# Designing a minibinder for a SWIM-type domain-containing protein

The target is a SWIM-type domain-containing protein from Opitutae.

Target sequence: MFSAAKDAMASRAAQAYLNNRIARYGRLQELRIDSRARTMEGTCLLDGERTPITIQVERYEISERDGAKYLTMHRCRCARPWLQNLLRDFVEGRSVELPAWAAAAL

Starting binder: NNGAEEERRKMLRTYYKILKFQSDFLKKLHEELKDELSPETLKKLKKLIKEHKDMLEKGEKGEMTVKQAEETMAKFFIFLEEN

Co-folded model of the target and the binder:
């Protein structure tokens, strides 16, 4: 009954949270989370740029270790080759600890 | 240090905004679905609405902690997943 609403609210909460943390670099204009498919898509406008960049996470996982929850992004896609390379090299496969609310939302 | 405290305050302002739209959604959910929800789900929803109201009041008074905000935000998503 509430799964679509959960994803919509998760997207709004994550967008607000990320915008607070990335304000020095840009602004996330849109975030879509599909918690059943374990996918995300975000559109970000970087400071100094005129065209937004769309980043797609084709698969994410939530894991637990020692009572803490972690997010791992497995396949990140972007149309800009330099950013695709950065995402592959520094983001894919890395675990990031989540606050409890984010783990519950994803 | 001053940077860590400023970051905490910014995080709490963001968390307050998130709690506020969670609260607005729960109130709308109650208004629209109260006659369609099971008595058990309705009881959980009313409790969650009160918890969000109380936490927002703490935020307005400067008394909300990061942990309190995150716990209340998590209860929202747990409620939606379970019901």
């Amino acid at each position: 009954m509430f799964s679509a609403a959960k994803d919509a609210m998760a997207s709004r909460a994550a967008q607000a949270y990320l915008n607070n943390r990335i304000a020095r670099y840009g602004r996330l204009q849109e975030l879509r989370i599909d918690s059943r498919a374990r996918t995300m898509e975000g559109t970000c406008l970087l400071d100094g740029e005129r065209t937004p960049i769309t980043i797609q996470v084709e698969r994410y996982e939530i894991s637990e270790r020692d009572g803490a929850k972690y997010l791992t992004m497995h396949r990140c896609r972007c149309a800009r080759p330099w950013l695709q390379n950065l995402l592959r090299d520094f983001v894919e496969g890395r675990s990031v600890e989540l606050p409890a609310w984010a783990a519950a939302a994803l | 240090n001053n940077g860590a405290e400023e970051e905490r305050r910014k995080m709490l302002r963001t968390y307050y905004k998130i709690l506020k739209f969670q609260s607005d959604f729960l109130k709308k959910l109650h208004e629209e679905l109260k006659d369609e929800l099971s008595p058990e789900t309705l009881k959980k929803l009313k409790k969650l609405i009160k918890e969000h109201k109380d936490m927002l009041e703490k935020g307005e008074k400067g008394e909300m902690t990061v942990k309190q905000a995150e716990e209340t935000m998590a209860k929202f998503f747990i409620f939606l997943e379970e019901n």

All structures and effects here are computed, with outcomes drawn from comparisons of predicted interfaces rather than from experiments.

## The faces of binder helices 1 and 3

Problem: What happens when the binder's Thr14 changes to Val and Phe21 to Leu?

Solution: The mutant is predicted to bind better and becomes the incumbent, the design that subsequent edits build on. Val14 keeps threonine's contacts with the target's Ala16 and Asn20, replacing a hydroxyl with a methyl. Leu21 still meets the target's Met9 and Arg12 but leaves Ala13. These contacts do not explain the gain.

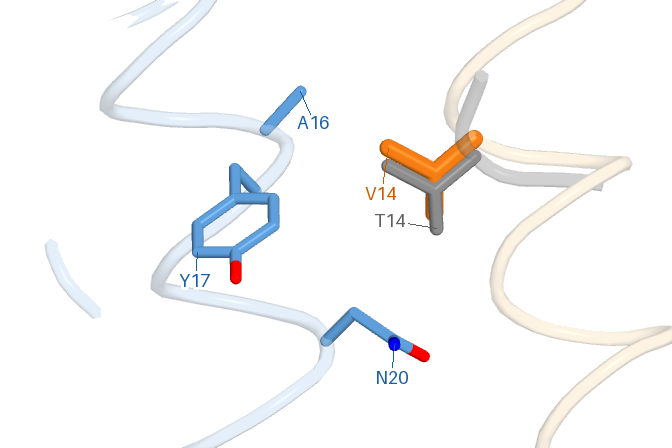
Thr14 to Val beside the target's Ala16, Tyr17 and Asn20, with the old side chain gray, the new one orange and target residues blue. In every panel, a dashed line is a polar contact in that particular model; some don't hold up in repeat predictions, and the text doesn't count them.

Problem: How do Ala74 to Arg and Phe77 to Tyr fare?

Solution: Predicted affinity falls. On helix 3, Arg74 adds the target's Ala100 to its Trp101 contact. Tyr77 keeps phenylalanine's partners, the target's Met9, Ala10, Ala104 and Ala105, and hydrogen-bonds to the Met9 backbone. However, binder Leu21 and Gln22 lose Met9, so the additions may come at the expense of neighboring packing.

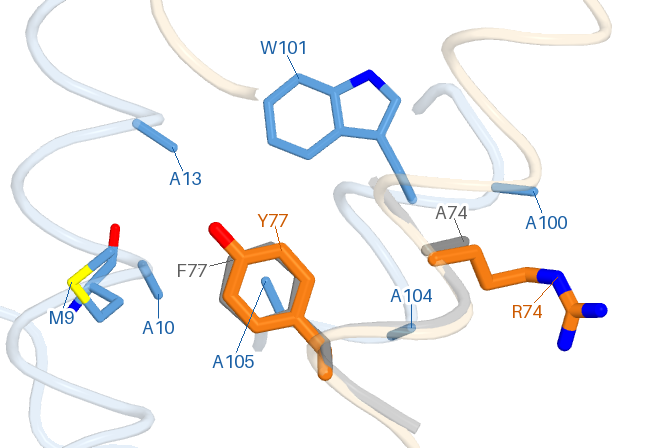
Phe77 to Tyr and Ala74 to Arg, with the target's Met9, Ala10, Trp101 and Ala104.

Problem: What follows from Phe76 to Leu with Leu80 to Tyr?

Solution: The mutant underperforms badly in silico. Phe76 rests against the target's Met9, which the shorter leucine only grazes. Tyr80 adds the target's Ala5 to Phe2 and Lys6. Thinner cover for the methionine or crowding at position 80 could be responsible.

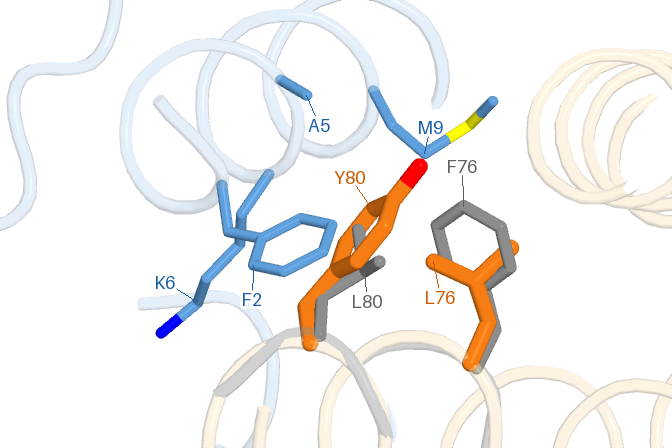
Leu80 to Tyr and Phe76 to Leu, with the target's Phe2, Ala5, Lys6 and Met9.

Problem: What do Ile18 to Gln, Leu21 to Ile and Phe79 to Lys do together?

Solution: They are predicted to diminish binding sharply. The mutant cannot be placed reliably on the target, so its contacts are unknown. In the incumbent, Ile18 covers the target's Ala13, Leu21 meets Met9 and Arg12, and Phe79 has no stable partner. A polar glutamine plausibly suits the nonpolar Ala13 patch poorly.

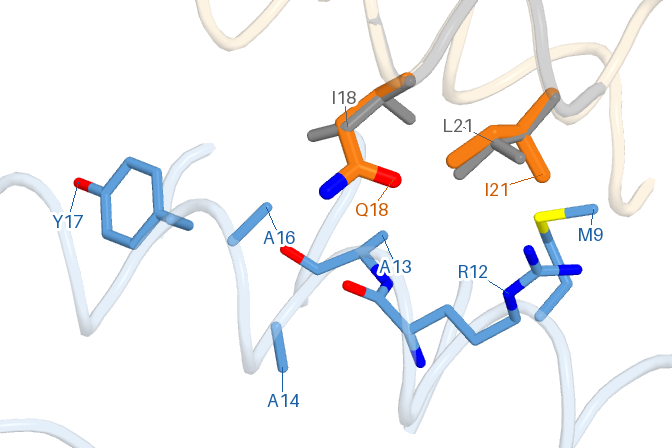
Ile18 to Gln and Leu21 to Ile, overlaid on the incumbent's pose near the target's Met9, Arg12 and Ala13.

Problem: What is the effect of Gln22 to Phe, Glu70 to Trp and Phe77 to Asp?

Solution: This mutant is predicted to bind far worse, and its placement is too uncertain to read. Beforehand, Gln22 touches the target's Met9 and Glu70 its Trp101. Aspartate would put a charge where Phe77 nestles among methionine and alanines, a likely penalty, though the added rings may also interfere.

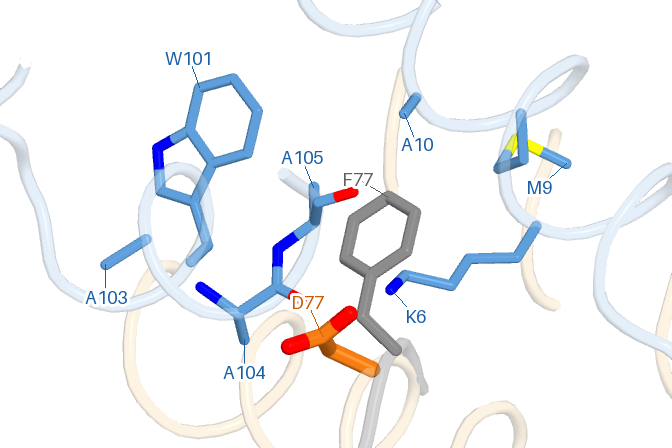
Phe77 to Asp, overlaid on the incumbent's pose near the target's Met9, Ala10, Ala104 and Ala105.

## Around the target's Trp101 and Met9

Problem: How does the binder respond to Tyr15 to Phe, Leu21 to Val and Met73 to Ile?

Solution: The combination is expected to hurt. Phe15 still lies against the target's Tyr17 and Trp101 but lacks the hydroxyl that hydrogen-bonds to Trp101. Val21 and Ile73 keep their predecessors' partners, while binder Gln22 loses the target's Met9. The missing hydrogen bond is a plausible contributor.

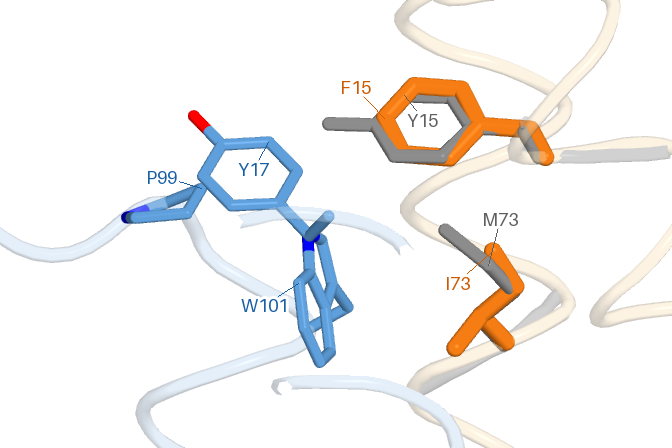
Tyr15 to Phe and Met73 to Ile, with the target's Tyr17, Pro99 and Trp101.

Problem: What comes of Gln22 to Trp with Glu70 to Gln?

Solution: Predicted affinity falls steeply. Trp22 reaches the target's Ala13 as well as Met9, and Gln70 stays against Trp101. Contacts appear elsewhere, but binder Leu21 loses the target's Met9 and Arg12, and binder Phe25 loses Ala5. The bulky ring may pry this stretch of helix 1 away.

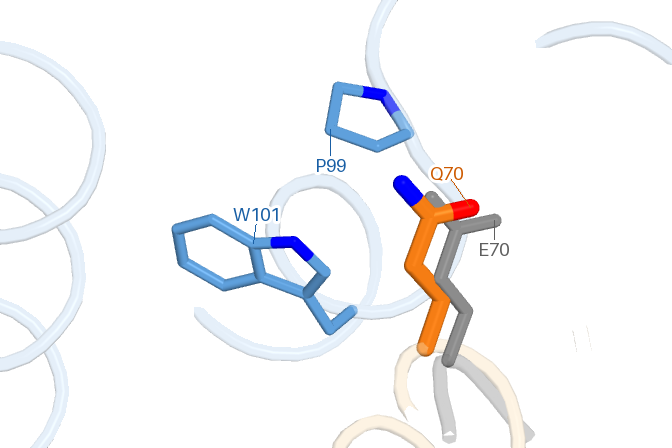
Glu70 to Gln, with the target's Pro99 and Trp101.

## The end of binder helix 3

Problem: How do Gln22 to Ser, Phe77 to Tyr and Leu80 to Glu perform?

Solution: They underperform by a wide margin in silico. The short Ser22 nearly loses the target's Met9, while Tyr77 again bonds to its backbone. Glu80 hydrogen-bonds to the target's Lys6 backbone but abandons Phe2. Polar bonds seem a poor exchange for nonpolar packing here.

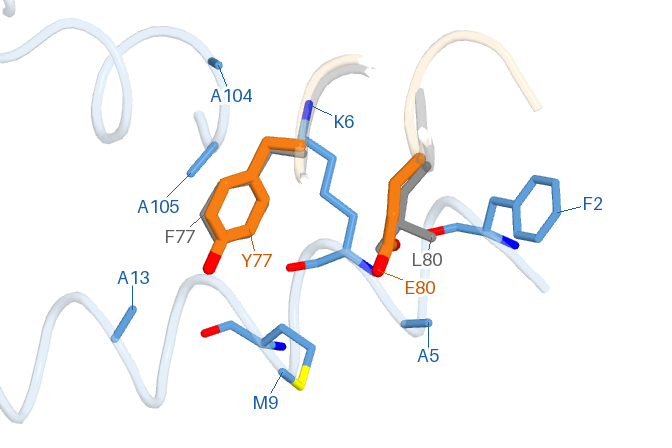
Phe77 to Tyr and Leu80 to Glu, with the target's Phe2, Lys6, Met9 and Ala104.

Problem: What about Leu80 to Ile and Asn83 to Tyr?

Solution: The mutant is predicted to bind worse. Ile80 retains the target's Phe2 and Lys6, and Tyr83, at the binder's tip, retains Phe2. Unchanged partners leave the loss unexplained, although isoleucine's branch near the backbone may fit a helix less comfortably.

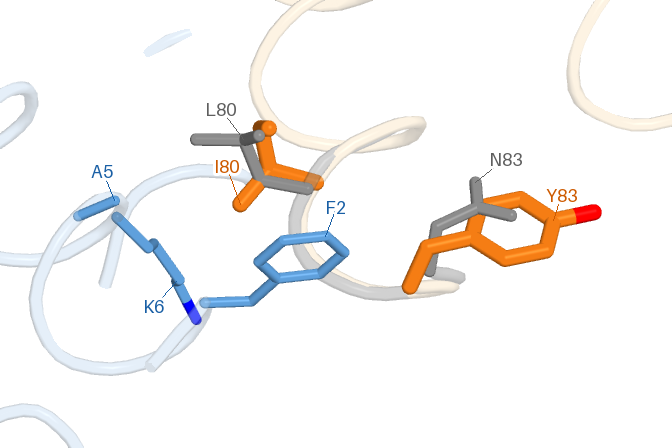
Leu80 to Ile and Asn83 to Tyr, with the target's Phe2, Ala5 and Lys6.

Problem: Where do Leu80 to Phe and Glu81 to Gln lead?

Solution: They are predicted to diminish binding. Phe80 keeps leucine's partners. The neutral Gln81 trades a salt bridge with the target's Lys6 for a hydrogen bond to its Ala104 backbone. The lost charge pair may matter, as may the larger ring.

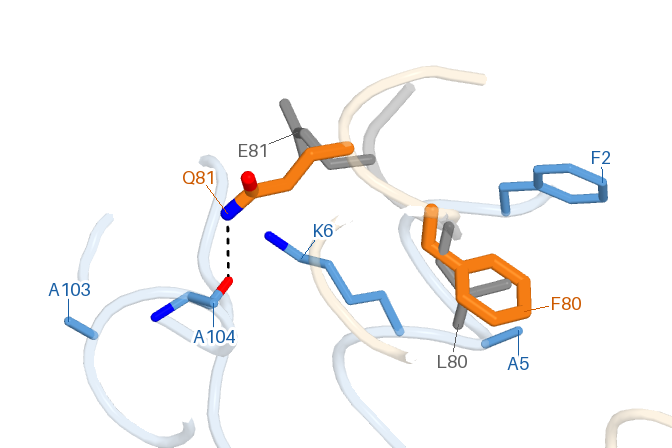
Leu80 to Phe and Glu81 to Gln, with the target's Phe2, Lys6 and Ala104.

## The rim and outer surface

Problem: What results from Val14 to Thr, Leu33 to Glu and Lys46 to Glu?

Solution: Predicted affinity holds about level, and the incumbent stays. Thr14 keeps the target's Ala16 but drops Asn20. Glu33 gives up a faint touch on the target's Phe2, and position 46, on helix 2, has no lasting contact either way. Valine at 14 therefore looks dispensable.

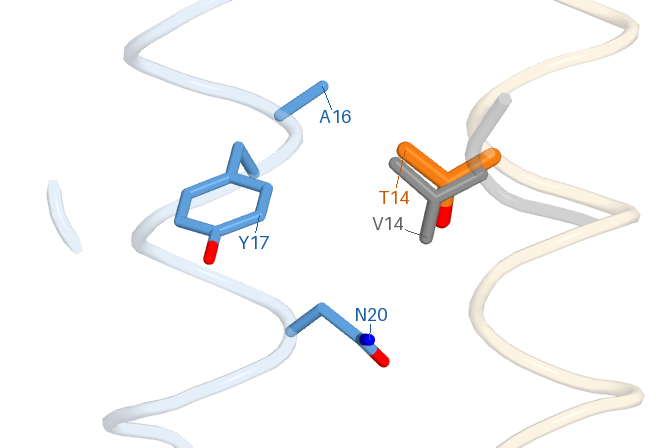
Val14 to Thr, with the target's Ala16, Tyr17 and Asn20.

Problem: What happens with Met11 to Leu and Glu31 to Ala?

Solution: The pair is predicted to boost binding, and both edits enter the incumbent. Met11 only brushes the target's Asn20 and Arg21, whereas Leu11 settles against its Tyr17 ring. That nonpolar contact could help, as could alanine's preference for helices at position 31, which is off the interface.

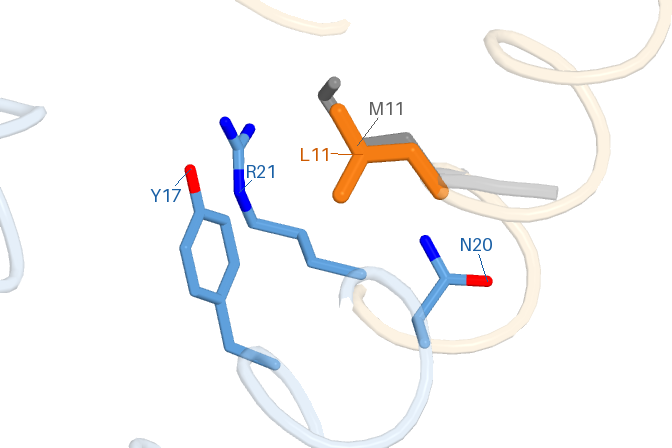
Met11 to Leu, with the target's Tyr17, Asn20 and Arg21.

Problem: How do His30 to Glu and Lys43 to Ala compare with the incumbent?

Solution: Predicted binding is essentially unchanged, and neither edit is kept. Neither position engages the target steadily before or after, which probably explains why altering their charge matters so little.

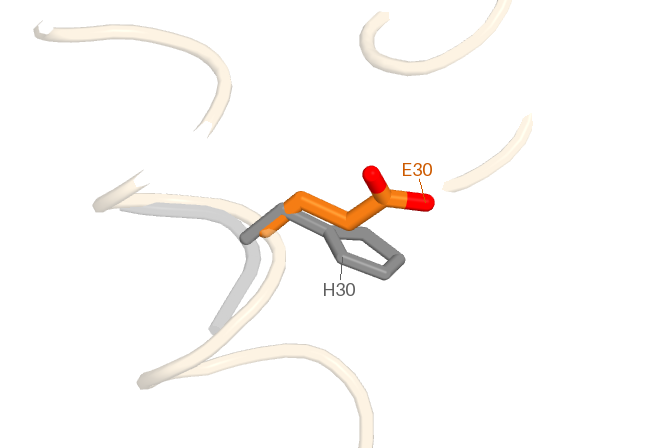
His30 to Glu, with no target residue near enough to draw.

Problem: What is the effect of Leu11 to Lys with Glu81 to Ala?

Solution: These edits are expected to hurt. Lys11 leaves the target's Tyr17 and may be repelled by its Arg21. Ala81 touches the target's Lys6 but cannot form a salt bridge. Binder Leu21 and Gln22 also lose the target's Met9, leaving several possible causes.

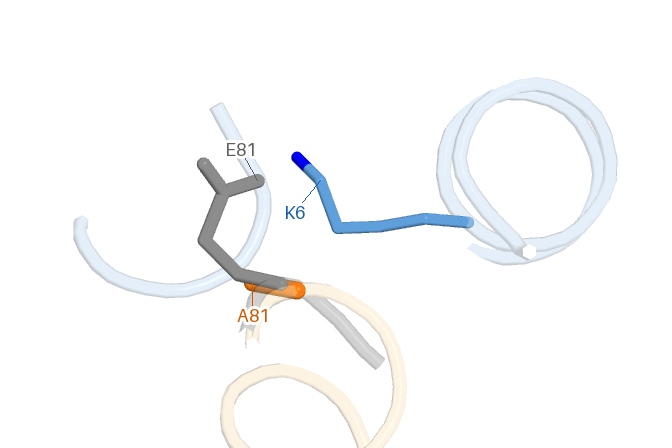
Glu81 to Ala, with the target's Lys6.

## Along binder helix 1 and across to helix 3

Problem: How do Tyr15 to Met and Leu80 to Ile fare?

Solution: The mutant is predicted to bind much worse. Met15 loses both the target's Tyr17 and Trp101, hydrogen bond included, while Ile80 keeps leucine's partners. Binder Phe25 gains the target's Met9, but Ile18 loses Ala16, and Glu70 and Ala74 lose Trp101. The tyrosine appears to organize this end of the interface.

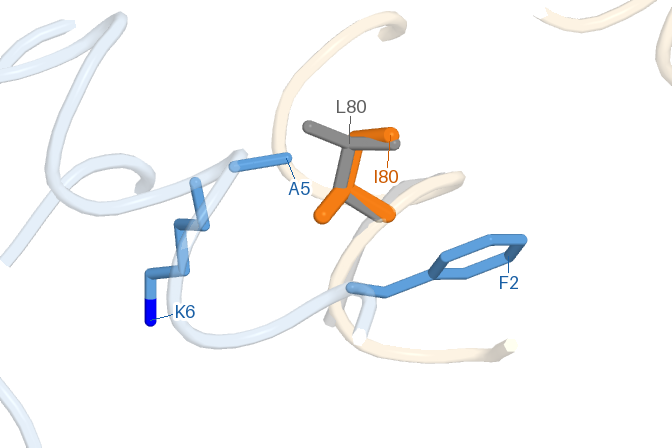
Leu80 to Ile, with the target's Phe2, Ala5 and Lys6.

Problem: What follows from Leu21 to Trp, Leu33 to Lys and Lys34 to Gly?

Solution: The mutant outperforms the incumbent in silico and replaces it. Trp21 keeps the target's Met9 and Arg12 and extends to Ala16, which binder Ile18 relinquishes. Binder Leu80 gains the target's Ala5. Lys33 and Gly34 make no steady contact, so the broad indole is the likeliest contributor, though it is not tested alone.

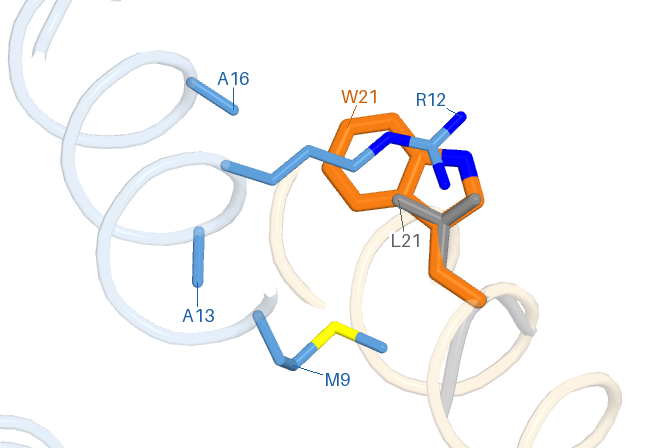
Leu21 to Trp, with the target's Met9, Arg12, Ala13 and Ala16.

Problem: What do Lys10 to Ala and Val14 to Ile do?

Solution: They are expected to make little difference, and the incumbent stands. Position 10 only skims the target's Asn20 in either form. Ile14 meets the target's Ala16 and Asn20 as valine does, its extra carbon finding no new partner.

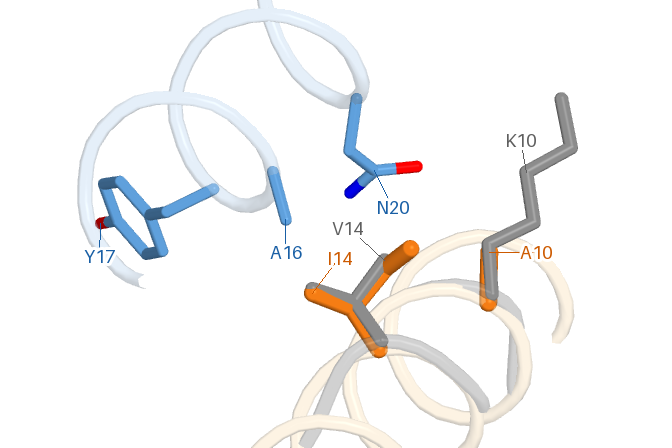
Val14 to Ile and Lys10 to Ala, with the target's Ala16, Tyr17 and Asn20.

Problem: What comes of Leu11 to Glu with Leu29 to Ala?

Solution: The mutant roughly ties in silico and is not carried forward. Glu11 exchanges packing against the target's Tyr17 for a salt bridge with its Arg21. Ala29 nearly loses the target's Phe2, but binder Phe25 picks it up. Each loss may thus be compensated.

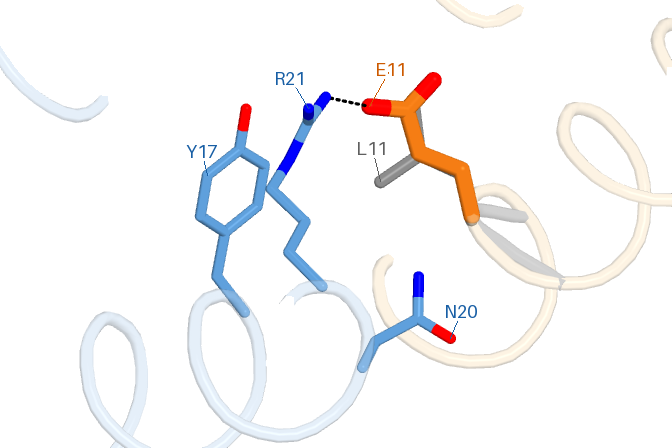
Leu11 to Glu, with the target's Tyr17, Asn20 and Arg21.

Problem: How do Ile18 to Leu, Leu29 to Val and Met73 to Tyr perform?

Solution: Predicted affinity falls sharply. Leu18 adds the target's Met9 and Trp101 to Ala13, and Val29 keeps Phe2. Tyr73 spreads from the target's Trp101 to Met9 and Ala104, also bonding to the Trp101 backbone. Yet the binder shifts: Leu11 loses the target's Tyr17, and Val14 swaps Ala16 and Asn20 for Trp101. Crowding in the center may force that move.

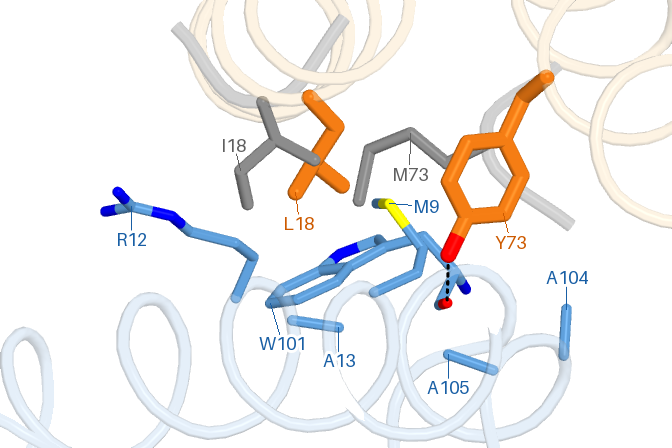
Met73 to Tyr and Ile18 to Leu, with the target's Met9, Ala13, Trp101 and Ala104.

## What the target wants from a binder

The best design carries Met11 to Leu, Thr14 to Val, Phe21 to Trp, Glu31 to Ala, Leu33 to Lys and Lys34 to Gly. It is predicted to bind far better than the start, with a confidently modelled interface.

Final binder: NNGAEEERRKLLRVYYKILKWQSDFLKKLHAEKGDELSPETLKKLKKLIKEHKDMLEKGEKGEMTVKQAEETMAKFFIFLEEN

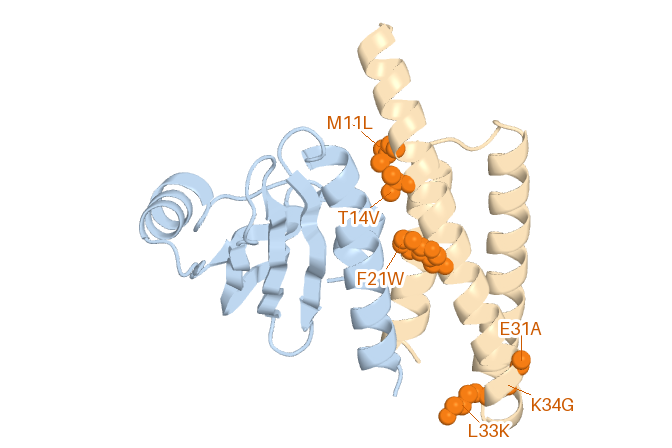
The final complex, with the target pale blue, the binder pale orange and side chains that differ from the start as orange spheres.

Because every mutant combines edits, preferences at single positions remain inferences. The predictions favor a largely nonpolar face on binder helices 1 and 3. Trp21, Phe76 and Phe77 surround the target's Met9, alongside Gln22, while Ile18 covers its Ala13. Tyr15 offers a ring and a hydroxyl to the target's Trp101, with the flexible Met73 nearby. At the other end, Leu80 fits against the target's Phe2, Ala5 and Lys6, and an acidic residue at 81 pairs with that lysine.

The rim looks more permissive, accepting valine, isoleucine or threonine at binder position 14 and leucine or glutamate at 11. The predictions argue against polar replacements at 18, 77 and 80, extra bulk at 22, 73 and 80, and new contacts that displace existing packing.